The target is bacterial riboflavin synthase.

Target sequence: MFTGIIQDVGRITAIASEPQQMHIQVESTLDMQGWALGDSVAVNGCCLTITAFPSAHHFAATLSQETLDLTCFARAAVGDAVNLEPALRMGDALGGHMVSGHVDGVGTLCSITPVGEHRVFEFELPVALARYVVVKGSVAVHGVSLTVNSVDGCRFSVNLIPHTLTHTCLGTLKSGGRVNIETDMYGRYVERLTQFAQQEHE

Starting binder sequence: LGYDLDEFDHDDPDYQRRMRRLMRRARRVYRRYKGRGSERARQRMVQQIYAALKEFVRGAAEAQEEKRRANQ

This is the structural model for those sequences.
């Protein structure tokens, strides 16, 4: 379980692709001394299990075919910057919304509009995911917990403050860039409640 | 809050009272926007139901934590 608050921007330093899985190594400045094999880390919002520590500043993970099908990792390259968040410990404070680390799919950055010191990012999603994006609700973009500013069909916008732009890999994203998306788990419950309310109308 | 609704005790009378209150609020919100027809009105309706759901989850979670402490 994660908060959607990025702790480091790491870098993919090795990729070994196989027919039904991918192995990656990630370099990070995070202190890994307390980490263990089998621990969880979110990499661009995708919960991965640590399989090895090649060095004091590297961890390895294996991505299943299902993970590759649902995330940007299918097209990952050595040198790619990645947002990193270690899994929550008991007693940790929540700063964002609860992020499961189960990526729902891939979105595409359509535009960036400067607004003062902020930037408005507009993303497009497959229709199957867009229905769960709610104005003033939460969405995780590459593991970054963000508040939805607007929704228009299969597009939504978020406002990125300077801190987010400088402390996550979102600050280097360009139009056409692909991102991992996790929709708010409550989006499905909202749809069910709306259907219930509609059924009880007179 | 990141609680899955399946993690709550659905037979708890307090949970059931909170769920009934949530459903009444959802009906009130639906009636407020019923018949307006615009996509903007629909989005406002959905946003208000989303806010109500979050308040419900927060309240149900706090109530279960309070019960756990009282039973220690």
């Amino acid at each position: 379980m994660f908060t959607g608050i990025i702790q480091d921007v790491g870098r993919i330093t090795a990729i070994a692709s196989e027919p039904q899985q991918m192995h990656i190594q990630v370099e990070s400045t995070l202190d890994m001394q307390g980490w263990a094999l089998g621990d969880s880390v979110a990499v661009n919002g995708c919960c991965l299990t640590i399989t090895a520590f090649p060095s004091a500043h590297h961890f390895a993970a294996t991505l299943s075919q299902e993970t590759l099908d649902l995330t940007c990792f299918a097209r990952a390259a050595v040198g790619d910057a990645v947002n990193l968040e270690p899994a929550l410990r008991m007693g940790d404070a929540l700063g964002g919304h609860m992020v499961s680390g189960h990526v729902d799919g891939v979105g595409t950055l359509c535009s960036i509009t400067p607004v003062g010191e902020h930037r408005v990012f507009e993303f497009e999603l497959p229709v199957a995911l867009a229905r769960y994006v709610v104005v003033k609700g939460s969405v995780a973009v590459h593991g970054v917990s963000l508040t939805v500013n607007s929704v228009d069909g299969c597009r939504f916008s978020v406002n990125l403050i300077p801190h987010t732009l400088t402390h996550t890999c979102l600050g280097t994203l360009k139009s056409g860039g692909r991102v991992n998306i996790e929709t708010d788990m409550y989006g499905r419950y909202v749809e069910r409640l709306t259907q219930f309310a509609q059924q009880e109308h007179e | 809050l990141g609680y899955d609704l399946d993690e709550f005790d659905h037979d708890d009378p307090d949970y059931q009272r909170r769920m009934r209150r949530l459903m009444r609020r959802a009906r009130r919100v639906y009636r407020r926007y019923k018949g307006r027809g615009s996509e903007r009105a629909r989005q406002r309706m959905v946003q208000q139901i989303y806010a109500a759901l979050k308040e419900f989850v927060r309240g149900a979670a706090e109530a279960q934590e309070e019960k756990r402490r009282a039973n220690q």

The structures and the direction of every change in binding come from computation, and no measurement has confirmed them.

What happens when the binder takes arginine in place of Leu1 and phenylalanine in place of Leu22? The variant scores far below the starting design and cannot be placed reliably on the target. Leu1, in a loop, only grazes the target's Met98 and Tyr186, while Leu22, in the first helix, rests against the target's Leu193. The added charge or the bulkier ring could be responsible.

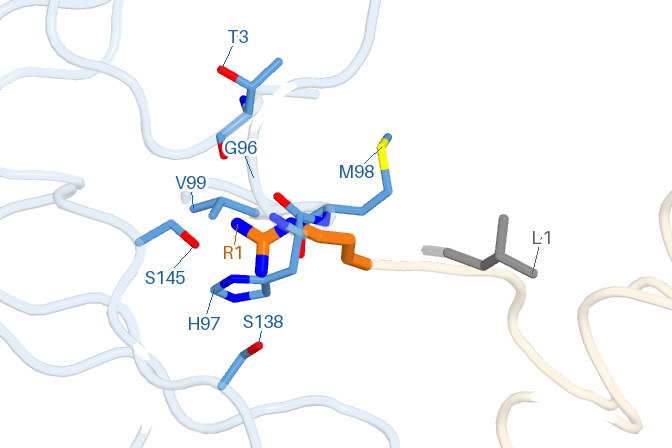
Arginine in place of Leu1, overlaid on the earlier pose near Met98 and Tyr186, with the old side chain gray, the new one orange and target residues blue. These views use one predicted model apiece and draw its polar contacts as dashes; the discussion ignores those that don't recur across predictions.

How does the binder fare with tyrosine in place of Ile49 and arginine in place of Tyr50? It is far less likely to bind, by the model, and its pose is uncertain. In the second helix, Ile49 meets the target's Val190, Leu193 and Thr194. Tyr50 lies among the target's Val134, Gly137, Asp184, Tyr186 and Val190, hydrogen bonding to Asp184 and the Ser138 backbone. Arginine could in principle pair with the aspartate, but probably fills this partly hydrophobic site poorly. Tyrosine at 49 may also crowd the interface.

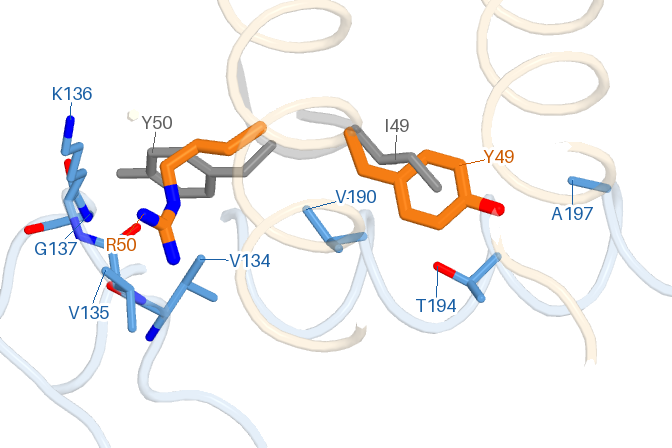
Arginine in place of Tyr50 and tyrosine in place of Ile49, overlaid on the earlier pose near the target's Val134, Gly137 and Val190.

What does asparagine in place of the binder's Glu39 do? Predicted binding stays about the same. Glu39, in the second helix, has no lasting partner, and the neutral asparagine just brushes the target's Val151 and Asp152. Elsewhere, the binder's Lys34 and Tyr50 lose their packing against the target's His201 and Asp184, respectively. The starting sequence remains the working design.

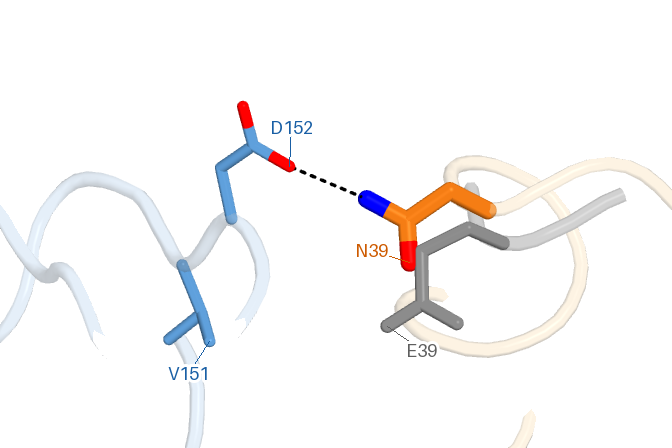
Asparagine in place of Glu39, beside the target's Val151 and Asp152.

Does asparagine in place of the binder's Asp4 matter? The variant scores about level with the working design and is not kept. Either side chain at this loop position hydrogen bonds to the target's Tyr189, which suggests that the bond does not need a negative charge.

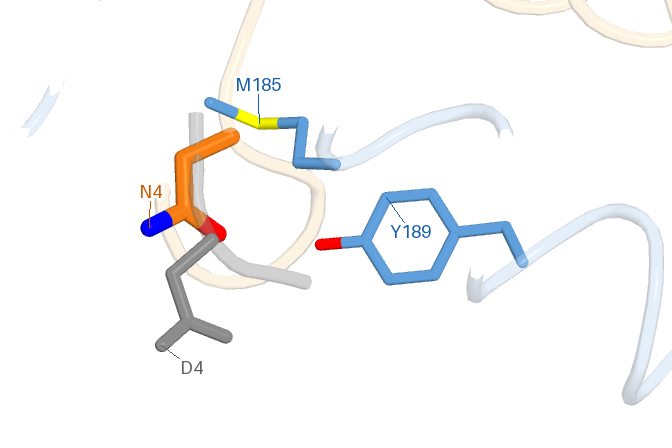
Asparagine in place of Asp4, with the target's Met185 and Tyr189.

What if the binder has threonine in place of Tyr30, glutamate in place of Lys34, leucine in place of Gln43 and tryptophan in place of Leu53? The combination is predicted to impair binding severely, leaving no dependable pose. In the working design, Tyr30 covers the target's Ala197, Gln198 and His201, and Lys34 also reaches His201. Gln43 hydrogen bonds to the backbone of the target's Val151, and Leu53 nestles among the target's Tyr186, Tyr189 and Leu193. A lost ring, a reversed charge, a lost hydrogen bond and added bulk are all plausible causes.

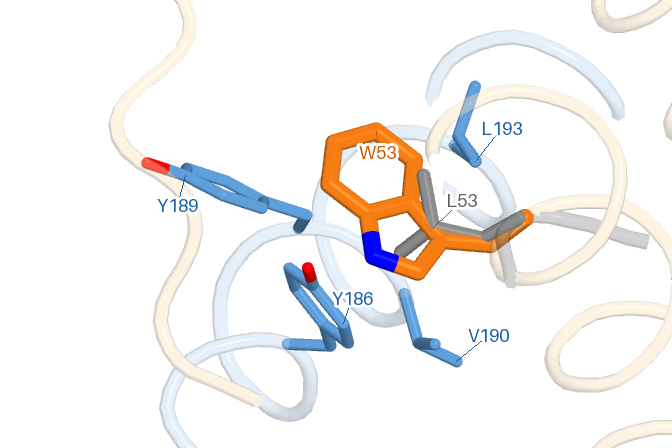
Tryptophan in place of Leu53, overlaid on the earlier pose near the target's Tyr186, Tyr189 and Leu193.

What comes of asparagine in place of the binder's Arg31? The model finds binding about as likely as before, so the working design stands. Neither residue at this first-helix position holds a steady contact. The binder's Asp4 gains a contact with the target's Met185, while its Tyr30 and Lys34 leave the target's His201.

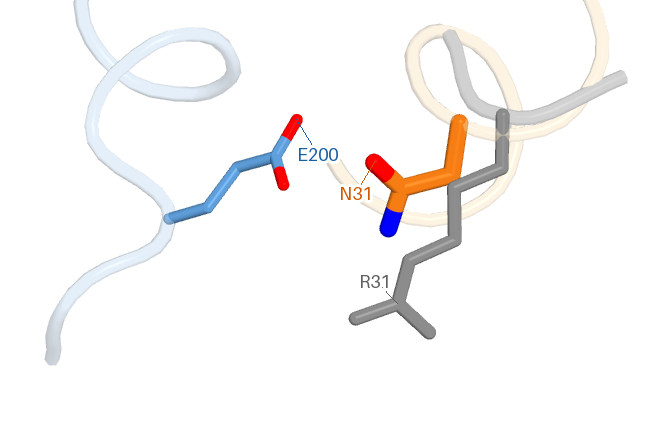
Asparagine in place of Arg31, with the target's Glu200.

How does the binder respond to histidine in place of Leu5, leucine in place of both Tyr30 and Gln47, and tyrosine in place of Ile49? This variant scores far below the working design, with no trustworthy placement. The substitutions alter the residues that meet the target's Tyr189, Ala197, Lys136 and Val190, respectively. Tyrosine at 49 has now appeared in two poorly scoring variants, but never alone, so crowding there is only a suspicion.

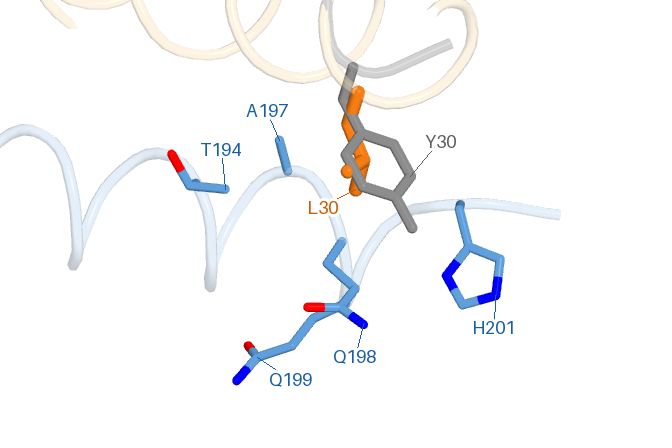
Leucine in place of Tyr30, overlaid on the earlier pose near the target's Ala197, Gln198 and His201.

What is the effect of alanine in place of the binder's Gln43, with tyrosine in place of Leu53? The pair is predicted to impair binding greatly, and the pose is unresolved. Alanine cannot make glutamine's hydrogen bond to the target's Val151. Tyrosine brings a rigid ring and a hydroxyl to the space that leucine fills beside the target's Tyr186 and Tyr189. Either could account for the loss.

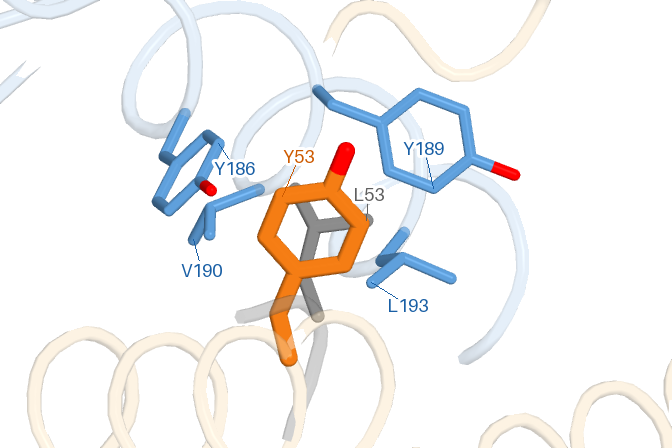
Tyrosine in place of Leu53, with the target's Tyr186, Tyr189 and Leu193.

Where does the binder stand with tyrosine in place of Leu5 and aspartate in place of Leu53? By the model it is much less likely to bind, and no reliable pose emerges. Both leucines lean on the target's Tyr189. Burying a carboxylate against aromatic rings and a leucine is usually costly, so Asp53 is the likelier cause, though Tyr5 may contribute.

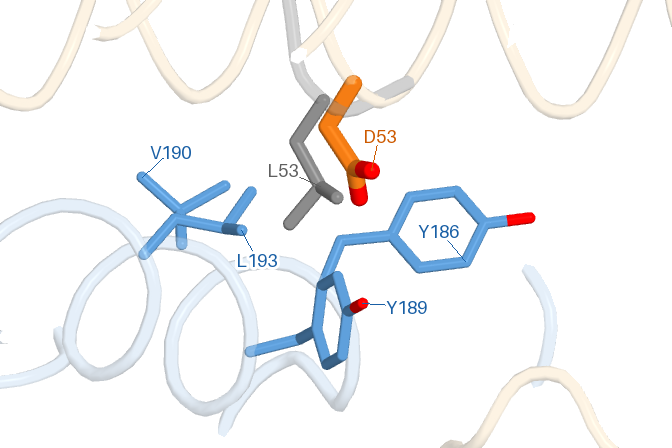
Aspartate in place of Leu53, with the target's Tyr186, Tyr189 and Leu193.

What follows when the binder has asparagine in place of Arg27, methionine in place of Gln43, glutamate in place of Tyr50 and glycine in place of Leu53? The variant falls far below the working design, and its position on the target is unclear. Arg27 stretches along the target's Phe196, Ala197 and Glu200, a span too long for asparagine. Methionine lacks the amide of Gln43, glutamate would bring a like charge toward the target's Asp184, and glycine removes a hydrophobic side chain while tending to weaken helices. These effects cannot be separated.

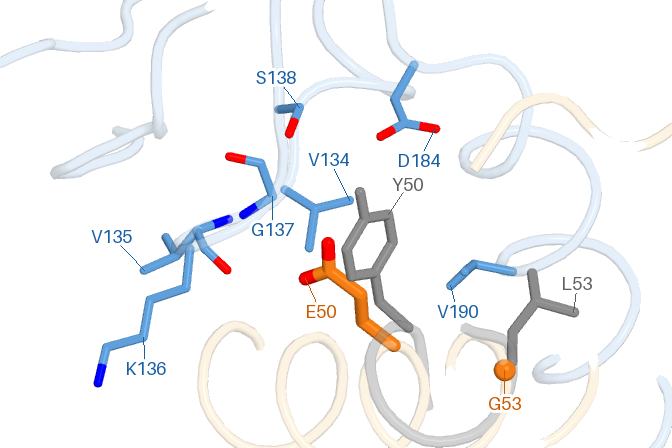
Glutamate in place of Tyr50 and glycine in place of Leu53, overlaid on the earlier pose near the target's Val134, Asp184 and Val190.

What about tryptophan in place of the binder's Gln43? It is predicted to impair binding, and the resulting pose is doubtful. Glutamine both touches the target's Val151 and hydrogen bonds to its backbone. Because this substitution comes alone, it suggests that a slim, polar side chain suits this strand better than a large ring.

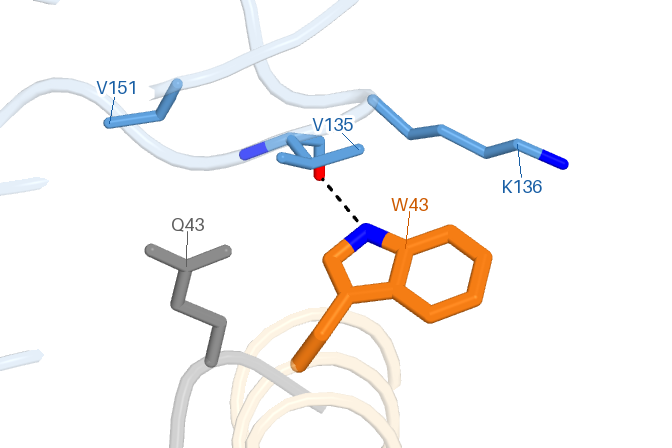
Tryptophan in place of Gln43, with the target's Val135, Lys136 and Val151.

How does a binder score with arginine in place of both Leu1 and Leu22, lysine in place of Arg27 and histidine in place of Gln47? It comes out far below the working design, without a credible pose. Arg22 would put a charge against the target's hydrophobic Leu193, and the residues meeting the target's Phe196 and Lys136 change too. Arg1 also appeared in the first variant, but its own effect is unknown.

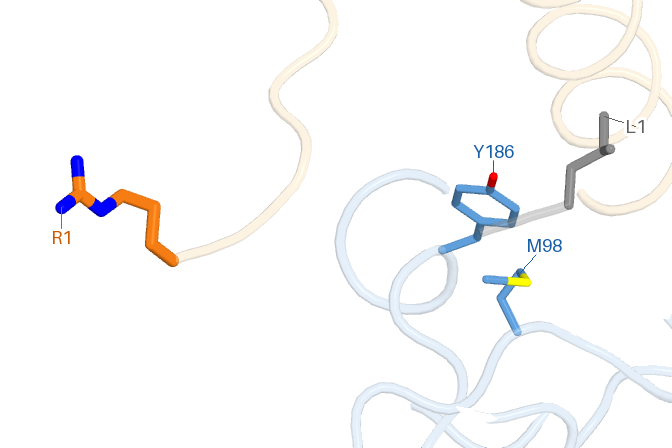
Arginine in place of Leu1, overlaid on the earlier pose near the target's Met98 and Tyr186.

What does arginine in place of the binder's Leu53 do? The model makes binding far less likely and finds no settled pose. This substitution is enough by itself, presumably because a long, charged side chain fits badly among the target's Tyr186, Tyr189 and Leu193. Together with the variants carrying tryptophan, tyrosine, aspartate or glycine here, it points to a preference for a medium-sized aliphatic residue.

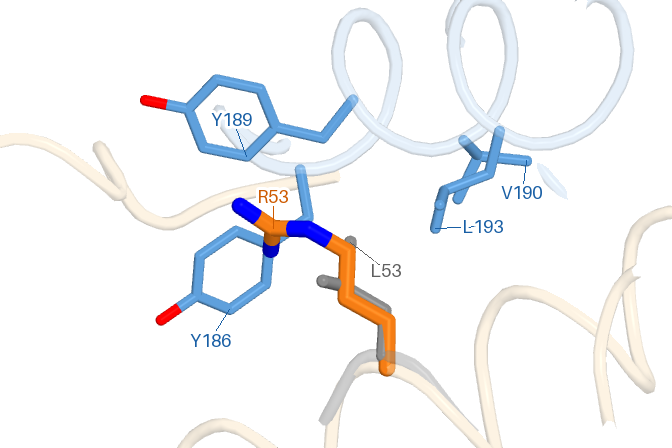
Arginine in place of Leu53, overlaid on the earlier pose near the target's Tyr186, Tyr189 and Leu193.

What changes with leucine in place of the binder's Val46? The variant scores above the working design and replaces it. From the second helix, valine touches the target's Val134, whereas the longer leucine reaches the target's Val190. The binder's Ile49 loses contact with the target's Thr194. Leucine may fit this hydrophobic patch more snugly, and it is generally more at home in a helix than valine.

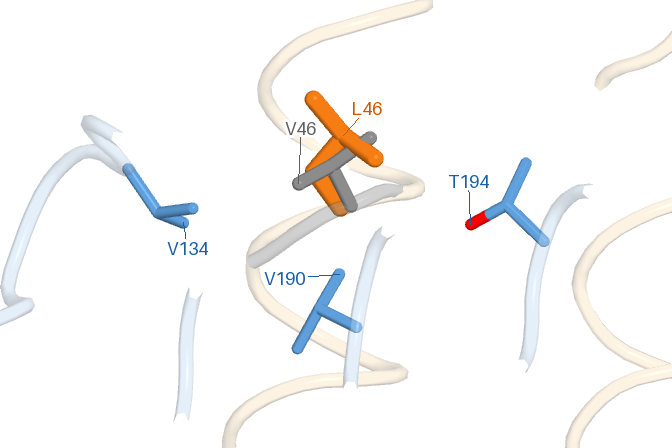
Leucine in place of Val46, with the target's Val134, Val190 and Thr194.

What happens with tyrosine in place of the binder's Leu1 and tryptophan in place of Leu46? Together they are predicted to impair binding, so both leucines stay. Leu1 has no steady partner in the working design, while Tyr1 meets the target's Gly96 and Tyr186. Trp46 keeps the contact with the target's Val190 and adds Arg131, Tyr132, Val134 and Glu191, although the binder's Gln43 loses the target's Val135. The contacts do not readily explain the decline: touching more of the target need not mean a better fit.

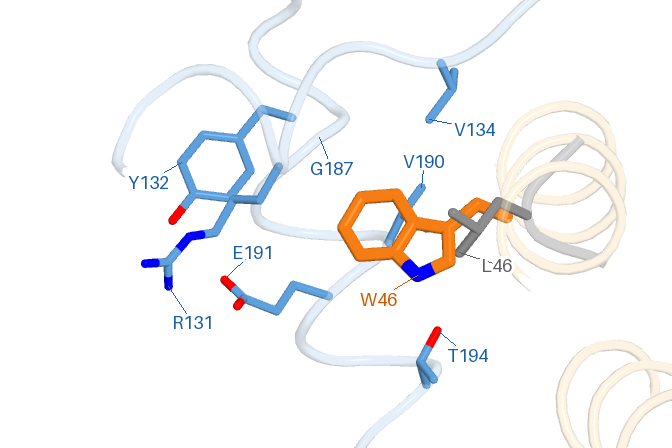
Tryptophan in place of Leu46, with the target's Arg131, Tyr132, Val134, Val190 and Glu191.

How does the binder do with valine in place of Tyr3 and lysine in place of Tyr50? It is far less likely to bind, by the model, and cannot be positioned with any certainty. Tyr3 only skims the target's Met185 and Tyr186, whereas Tyr50 is deeply engaged and hydrogen bonds to the target's Asp184. Losing the Tyr50 ring is the more plausible cause, in line with the arginine and glutamate variants, though none changes this position alone.

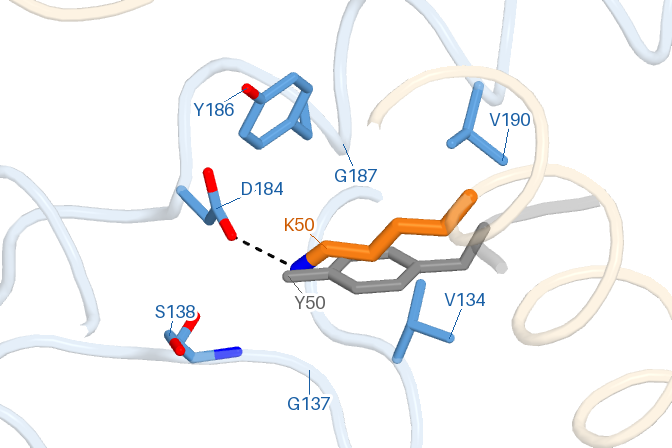
Lysine in place of Tyr50, with the target's Val134, Asp184, Tyr186 and Val190.

What results from asparagine in place of both Arg31 and Glu39 in the binder? The pair is predicted to improve binding and joins Leu46 in the working design. Glu39 only brushes the target's Val151 and Gly153, but Asn39 hydrogen bonds to the Val151 backbone. Arg31 touches the target's His201 in the Leu46 design, and that contact disappears, as does the one from the binder's Tyr30 to His201. The new hydrogen bond may explain the gain, but neither substitution helped alone in the starting design, so the pairing or the presence of Leu46 may matter.

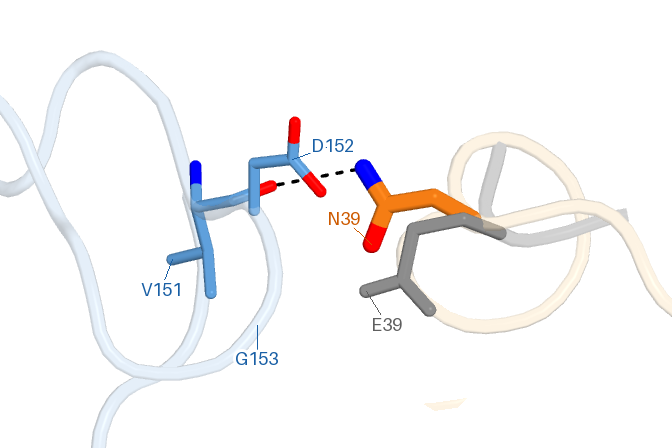
Asparagine in place of Glu39, with the target's Val151, Asp152 and Gly153.

What if the binder takes asparagine in place of Asp4, glutamate in place of Arg40, alanine in place of Val57 and valine in place of Ala60? This variant scores above the working design, and all four substitutions are kept. Asn4 stays against the target's Met185 but lacks aspartate's hydrogen bond to Tyr189. In the second helix, Ala57 only grazes the target's Tyr186, which valine pressed against, and positions 40 and 60 have no steady partners before or after.

The binder's opening loop also rearranges. Leu1 reaches the target's His97, Tyr3 gains a backbone hydrogen bond to the target's Tyr186, and Leu5 settles against that ring while losing its backbone bond to the target's Tyr189. The binder's Leu53 loses touch with the target's Leu193. A better-seated loop may underlie the gain, but no single substitution can be credited.

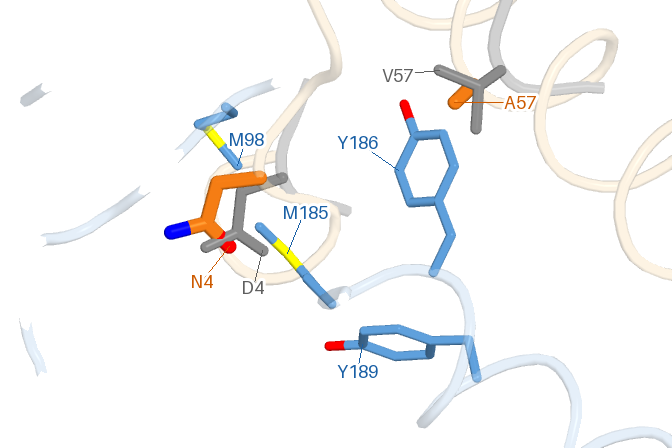
Asparagine in place of Asp4 and alanine in place of Val57, with the target's Met185, Tyr186 and Tyr189.

This variant is the best overall. With Asn4, Asn31, Asn39, Glu40, Leu46, Ala57 and Val60, it scores far above the starting design, and its interface is predicted with confidence.

Final binder sequence: LGYNLDEFDHDDPDYQRRMRRLMRRARRVYNRYKGRGSNEARQRMLQQIYAALKEFARGVAEAQEEKRRANQ

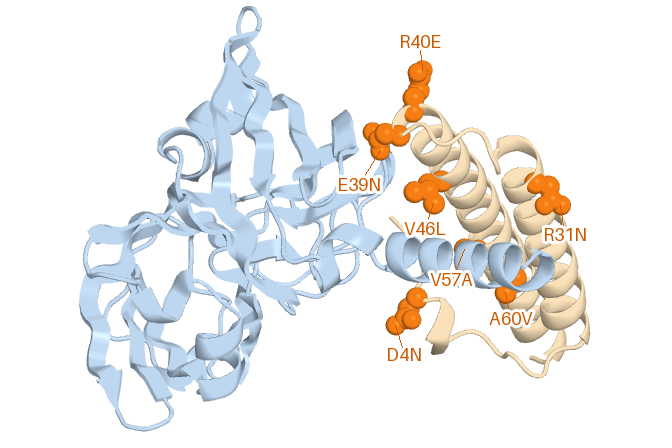
The whole final complex, with the target pale blue, the binder pale orange and the side chains that differ from the start as orange spheres.

The predictions favor a binder that covers the target's helical face at Tyr186, Tyr189, Val190 and Leu193 with moderately sized hydrophobic side chains: leucine at binder positions 5, 22, 46 and 53, and isoleucine at 49. The binder's Tyr50 appears central, combining ring contacts with a hydrogen bond to the target's Asp184. Its Met23, Arg27 and Tyr30 extend the interface over the target's Phe196, Ala197 and Gln198.

Around the edges, the predictions favor slim polar residues, with the binder's Asn39, Gln43 and Gln47 facing the target's Val151, Val135 and Lys136. In the opening loop, the Tyr3 backbone and Asp6 hydrogen bond to the target's Tyr186 and Tyr189, respectively.

The clearest substitutions to avoid are arginine at binder position 53 and tryptophan at 43, each predicted to impair binding alone. Charged residues at 50, other replacements for Leu53, and large rings at 46 or 49 also look unfavorable, though that evidence comes only from combined substitutions.